Substitutions in a helical minibinder against a Vittaforma corneae protein

The target was a CYTH domain-containing protein from Vittaforma corneae, and the sequence used may represent only one of its domains. The site comprised strand residues, adjoining loops and one face of a helix, and was rich in basic side chains. Structures were modelled, and the effect of every substitution was judged by computation rather than measured.

Target sequence: MKQRFTLLDLRATVNELNERLTNTFIQNFYSTQQRFIYIKFSNKDTLLVEPGFRFHLTQNADSEISHFCKKLREKCRHARVHRIYQFGFDRIAIIDLQRVRIVIEFFSAGNMLVLDENDQILELLRPVEELGIIRHSKYVFNSVDIDLSFNTFKECNNLSSILPFEKEYIEAIKERIQK

Starting sequence of the 94-residue binder: SEEERKEVYRIADRLEDVISDLIRLARTEEARDRLKALADAVDDMLLSDYSPAEKREELRKVKEKLRRVIRTYAEELGLSEELKREIEEVYGEI

Modelled complex:
Amino acid sequence: MKQRFTLLDLRATVNELNERLTNTFIQNFYSTQQRFIYIKFSNKDTLLVEPGFRFHLTQNADSEISHFCKKLREKCRHARVHRIYQFGFDRIAIIDLQRVRIVIEFFSAGNMLVLDENDQILELLRPVEELGIIRHSKYVFNSVDIDLSFNTFKECNNLSSILPFEKEYIEAIKERIQK
Amino acid sequence: SEEERKEVYRIADRLEDVISDLIRLARTEEARDRLKALADAVDDMLLSDYSPAEKREELRKVKEKLRRVIRTYAEELGLSEELKREIEEVYGEI
Repeated sequence: MKQRFTLLDLRATVNELNERLTNTFIQNFYSTQQRFIYIKFSNKDTLLVEPGFRFHLTQNADSEISHFCKKLREKCRHARVHRIYQFGFDRIAIIDLQRVRIVIEFFSAGNMLVLDENDQILELLRPVEELGIIRHSKYVFNSVDIDLSFNTFKECNNLSSILPFEKEYIEAIKERIQK
Repeated sequence: SEEERKEVYRIADRLEDVISDLIRLARTEEARDRLKALADAVDDMLLSDYSPAEKREELRKVKEKLRRVIRTYAEELGLSEELKREIEEVYGEI
């Protein structure tokens, strides 16, 4: 059974990608009509992105193009990678290209979006009209400030509602505070 | 055939790789814009309803346009005459 990235998996992968890909350039995007998206960088690395699940560097890339890849190319191709980071404690990775940002969601059915400097959605893989996640709308990051004193943990019946973490990471936190 | 379709994508990938490398070398926005337009034309052609044979012909036309851009903008791209000839030789074999 395929397993999604945990928050710990995401953080480790993002740190690796940031070290290898910062100051490279977006060279191209590829996808078949499947849900995998490949990003080629000027240093010859290729990043496989499976929205909602995972991403990692790969030696085996497709060279086909989809309509979504064309949209990604229009907004992102040839841009310099400024940095790659996880947004707060969310299952969201950001590839910062200065003028635009690629946002990858690793939860639910997943998504991949291109935002402008004002967080307006320029392109996206999966519109969700019921939630207002559509082109030209403002993308809202659901940041959660985490009280590291753990008083909130002790008083909350459901830590998952306060912490946007995977179950495994939440259990690791609980284990530590019970010391 | 499926083999012909895959070959079209492989040729386009190689062509766009060179275009991307030249964009990074370009010293003027005019040179970059011309190169970006060629890459955009390849993308539009790949998404078209053309047959693999028609797409391969369109790629040949883009390759020829790229050669003219390289010759016209050689100084803005920082290319020596030797490097320019090497690029043209490699693409003559695609």

The starting model met the target with two helices. On the first, binder D13 and D17 paired with target K40, E16 with target R73 and R77, and I23 and R24 lay against target H78 and F25, respectively. On the second, binder D40, D43 and D44 faced the basic patch of target K70, R73 and R77, while L46 and L47 rested on target I65. Each trial altered the template, meaning the best design so far. All substitutions were in the binder.

The first trial, R10S/R24E, lowered predicted affinity sharply. Binder R10 had only grazed target S63, and serine made no lasting contact. E24 stayed against target F25 and formed a salt bridge with R80, but lacked the arginine's hydrogen bond to Q27. The pose shifted and binder E16 lost its pairing with target R73 and R77, which may have outweighed the new contacts.

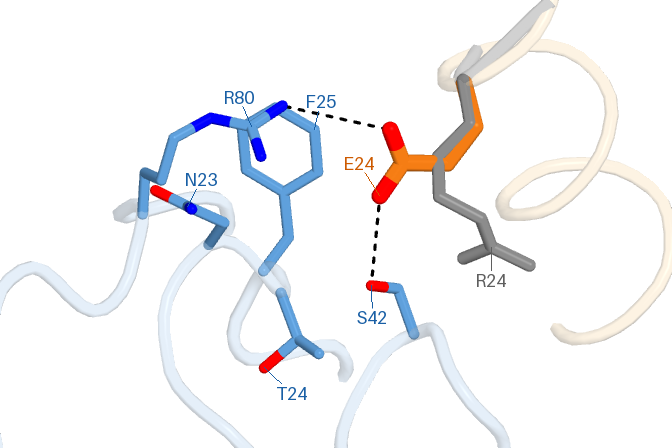
R24E near target F25, S42 and R80, with the old binder laid onto the new pose; in close-ups the old side chain is gray, the new one orange and target residues blue. In every panel, a dashed line is a polar contact in that particular model; a bond that most other predictions lack is treated as absent in the text.

R24W/D43E was predicted to be very harmful. The model could not place this variant reliably, so its contacts were unknown. Binder D43 had formed salt bridges with target K70, R73 and R77. Glutamate preserved the charge but may have reached too far, or tryptophan may have been too bulky beside target F25 and S42.

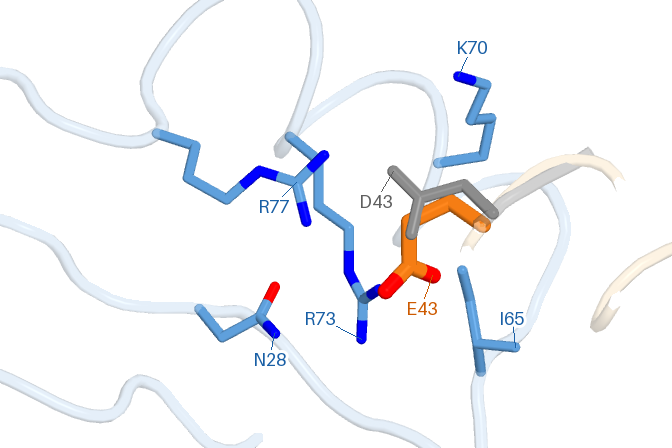
D43E among target K70, R73 and R77, with the variant laid onto the template's pose.

With R10E/E16R, computed binding fell steeply, and no dependable arrangement of the complex emerged. Binder E16 had hydrogen-bonded to target N28 and paired with R73 and R77. Arginine would bring positive charge to those arginines, a likelier cause than the change at the peripheral position 10.

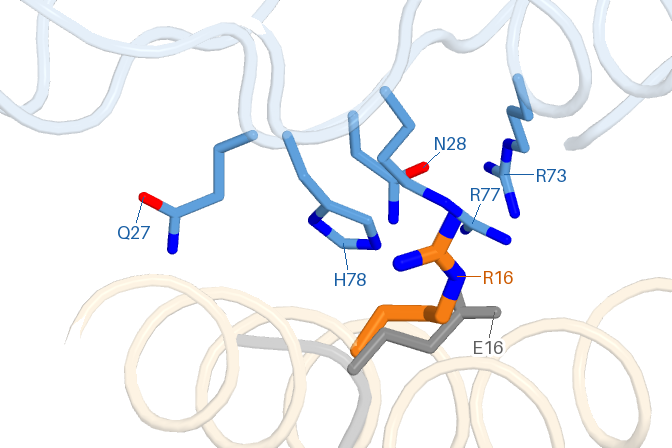
E16R near target N28, R73 and R77, with the variant superposed on the template's pose.

E16G/R24N was predicted to destabilize the complex greatly. Neither new residue kept a consistent contact with the target. Glycine removed the carboxylate serving target N28, R73 and R77 and tends to weaken helices, while asparagine was apparently too short to cover target F25 and S42.

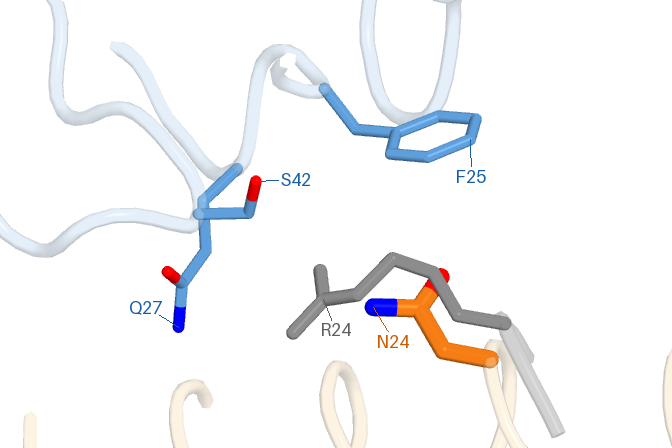
R24N beside target F25, Q27 and S42.

Predicted affinity was also much lower for I23P/L46Y, whose position on the target was uncertain. Binder I23 had lain against target H78, and L46 against I65. Proline lacks the backbone hydrogen a helix needs and could have distorted the first helix, and tyrosine may have crowded target I65.

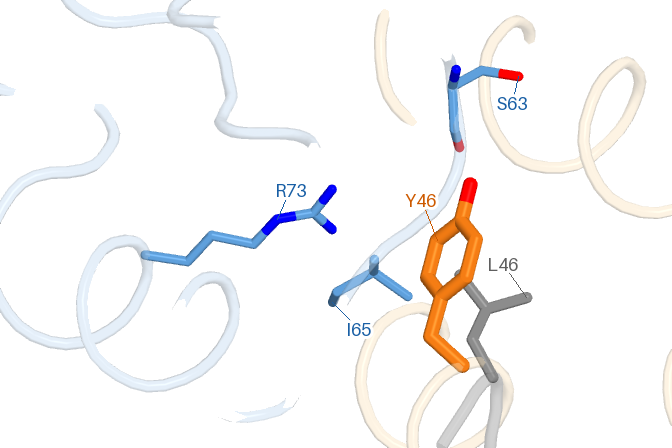
L46Y near target S63, I65 and R73, with the variant laid onto the template's pose.

I23V/R24Y was predicted to be helpful. The smaller valine retained the contact with target H78. Tyrosine lay against target F25 and S42, as arginine had, and also reached H78, to which binder S20 now formed a hydrogen bond. Binder D43 lost its contact with target I65. A neutral ring plausibly suited the aromatic F25 and H78, although the two substitutions could not be credited separately. This variant became the template.

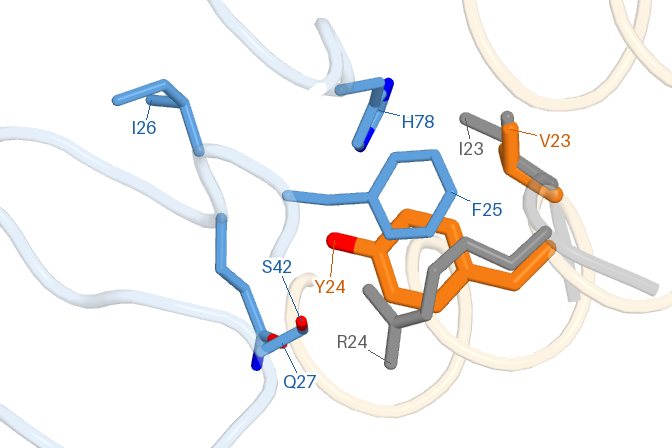
R24Y and I23V with target F25, Q27, S42 and H78.

Computed binding went up with D21E/K36E. Binder D21 had made no persistent contact, whereas the longer glutamate formed a salt bridge with target K44. Binder K36 had simply rested on target H78, and E36 added a hydrogen bond to it. Binder S20 also settled against H78, and R32 hydrogen-bonded to its backbone. Either the new charge pair or the fuller enclosure of the histidine could explain the gain, and both substitutions were carried into the template.

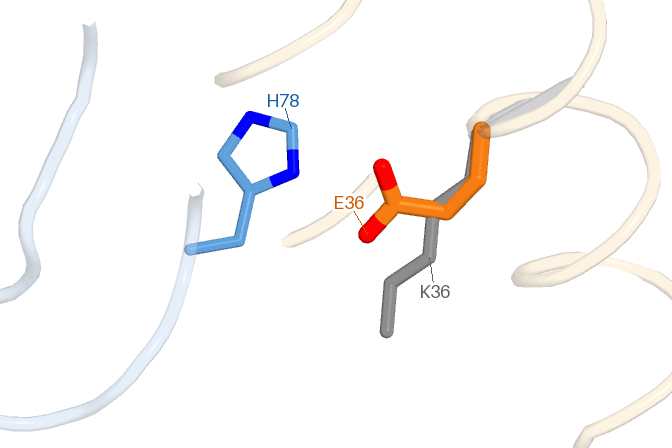
K36E beside target H78.

E16Q/Y24R brought a large drop in predicted affinity. Glutamine, similar to glutamate in shape but uncharged, only brushed target N28, R73 and R77. The restored arginine touched only target F25, where tyrosine had also met S42 and H78 and hydrogen-bonded to Q27. The bridge from binder E21 to target K44 disappeared too. The result suggested that charge mattered at position 16, though the reversion may have shared the blame.

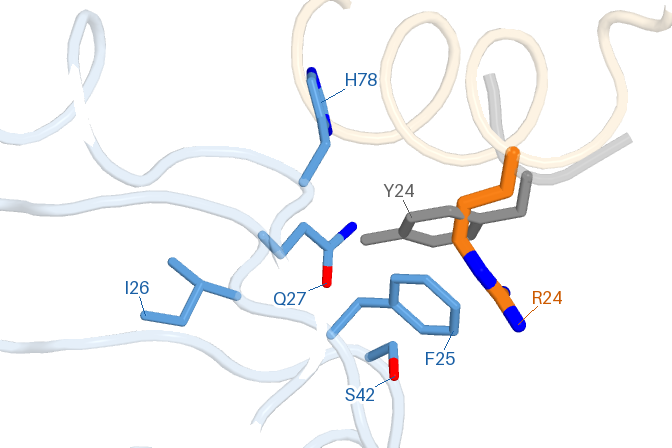
Y24R with target F25, Q27, S42 and H78.

E16N/A39M was predicted to be strongly destabilizing, and the binder found no well-defined placement. Asparagine was both shorter than binder E16 and unable to form its salt bridges. A39, on the second helix, had lain at the fringe of target R77, where methionine may have lacked room.

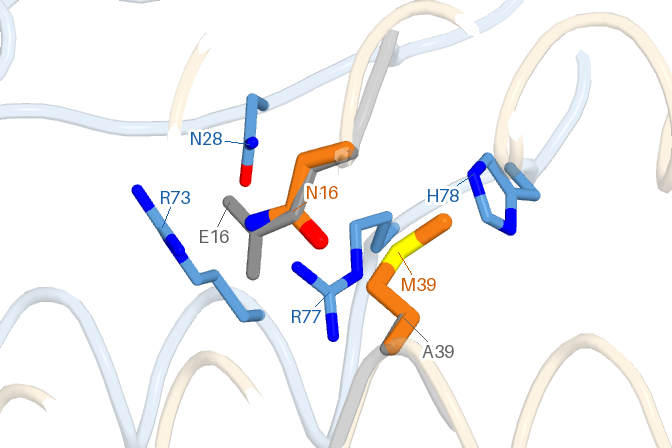
E16N and A39M near target N28, R73 and R77, with the variant laid onto the template's pose.

For R10Y/V23L, computed binding went down substantially. Tyrosine made no stable contact in place of the arginine's faint one with target S63. L23 still touched target H78, but binder S20 and E36 no longer packed against that histidine, and R32 lost its bond to the backbone. Leucine may have disturbed this cluster through its shape, since the equally large isoleucine had been accommodated in the starting design.

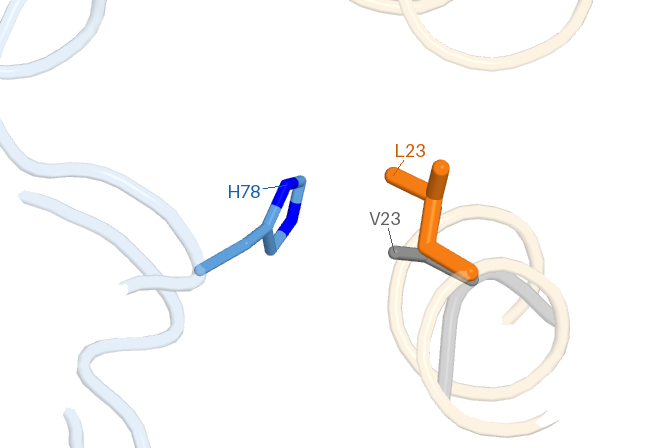
V23L against target H78.

A39W/D43Q was predicted to do considerable harm, leaving no trustworthy model of the complex. In the template, binder D43 packed against target K70 and R73 and paired with R73 and R77. Glutamine removed that charge, while tryptophan placed a large ring close to R77, and either could have disrupted the basic patch.

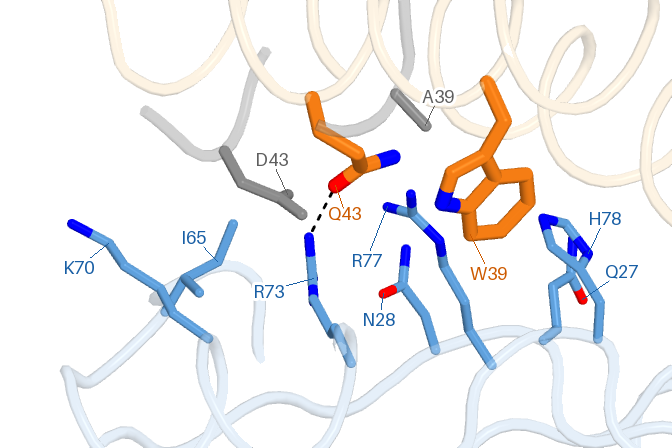
D43Q and A39W with target K70, R73, R77 and H78.

S20V/D43E gave far lower predicted affinity, with the binding mode unresolved. Binder S20 had sat between target Q27 and H78, and valine could not reproduce its hydrogen bond to the histidine. D43E had now accompanied two large losses, suggesting that side-chain length mattered there, although it was never tested alone.

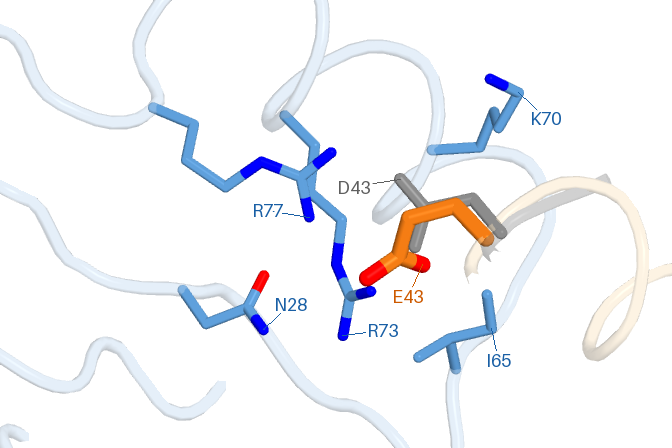
D43E near target K70, R73 and R77, with the variant superposed on the template's pose.

D13E/E36V was predicted to be harmful, though less severely so. E13 kept the salt bridge with target K40 and the packing on Y30, but its hydrogen bond moved from Y30 to S63. V36 scarcely reached target H78, and binder S20 and R32 lost contacts with that residue. The loosening around the histidine seemed the more likely cause.

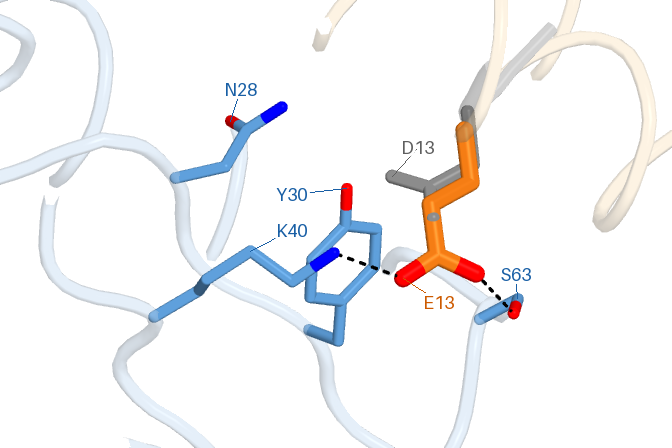
D13E among target N28, Y30, K40 and S63.

Computed binding dropped heavily with E16L/S20T, and the model settled on no reliable pose. Leucine offered neither charge nor hydrogen bonding to target N28, R73 and R77. Threonine kept the hydroxyl of binder S20, but its extra methyl group may have fitted poorly between target Q27 and H78.

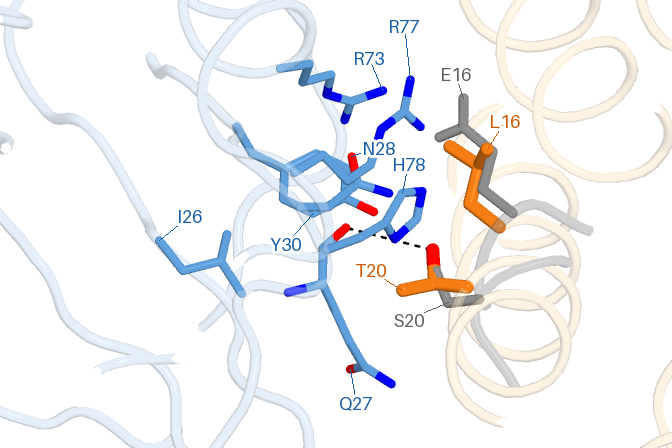
S20T and E16L with target Q27, N28, R73, R77 and H78.

E36N/L47Q was predicted to destabilize the complex markedly, and its contacts could not be assigned. Binder L47 had covered target I65, S66, H67 and K70, a surface that polar glutamine would probably fill less favorably. Asparagine at position 36 may also have been too short to bond with target H78.

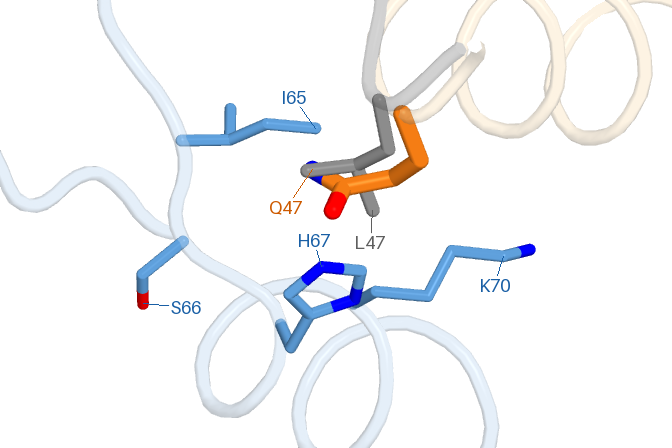
L47Q near target I65, S66, H67 and K70, with the variant laid onto the template's pose.

Under D44E/L47K, predicted affinity was much lower, and the docking was ambiguous. Binder D44 had paired with target K70, which glutamate could in principle still do. Lysine replaced the nonpolar L47 with a positive charge beside that same target lysine, making it the more plausible source of the loss.

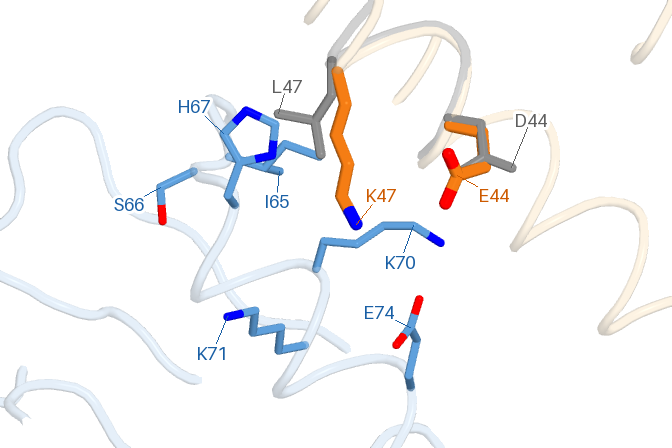
L47K and D44E near target I65, H67 and K70, with the variant superposed on the template's pose.

L46I/L47A was predicted to be highly detrimental and yielded no convincing pose. Both binder leucines had packed on target I65. Alanine would remove most of the surface at position 47, and the branching of isoleucine could alter the fit at 46, so nonpolar character alone appeared insufficient.

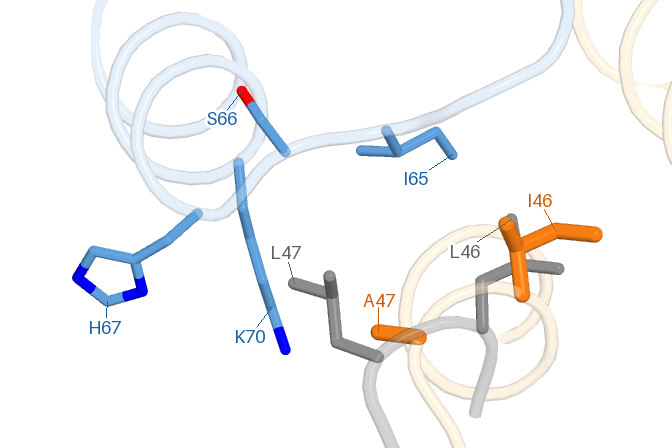
L47A and L46I with target I65, S66, H67 and K70.

The best design was the template from the seventh trial, carrying D21E/I23V/R24Y/K36E. Its predicted binding was far stronger than that of the start, and its interface was modelled with confidence.

Final sequence: SEEERKEVYRIADRLEDVISELVYLARTEEARDRLEALADAVDDMLLSDYSPAEKREELRKVKEKLRRVIRTYAEELGLSEELKREIEEVYGEI

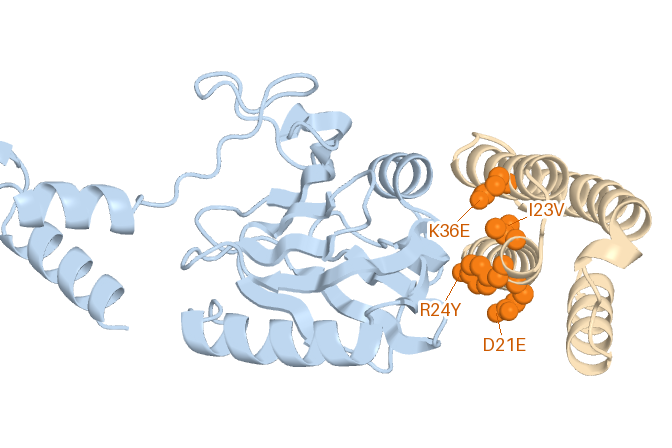
The final complex, with the target pale blue, the binder pale orange and the side chains that differ from the start as orange spheres.

Because substitutions always came in pairs, the preferences of single positions remained inferences. The predictions chiefly favored an acidic binder face against the target's basic residues. Binder E16 and D43 paired with target R73 and R77, and every variant that replaced either fared much worse, even those that kept the charge at position 43. Further carboxylates at binder positions 13 and 17 met target K40, while those at 21, 40 and 44 met target K44, R77 and K70, respectively. At the edge, binder R5 paired with target E64, and Y9 lay on target S63 and E64.

Around target H78, the predictions favored a small hydroxyl at binder position 20, a compact valine at 23 and glutamate at 36, with R32 reaching the target backbone. Tyrosine at position 24 spanned target F25, S42 and H78, and leucines at 46 and 47 covered the region of target I65. The predictions argued against neutral or positive residues at position 16, branched residues at 20, proline or leucine at 23, bulk at 39, and polar, charged or very small residues at 47.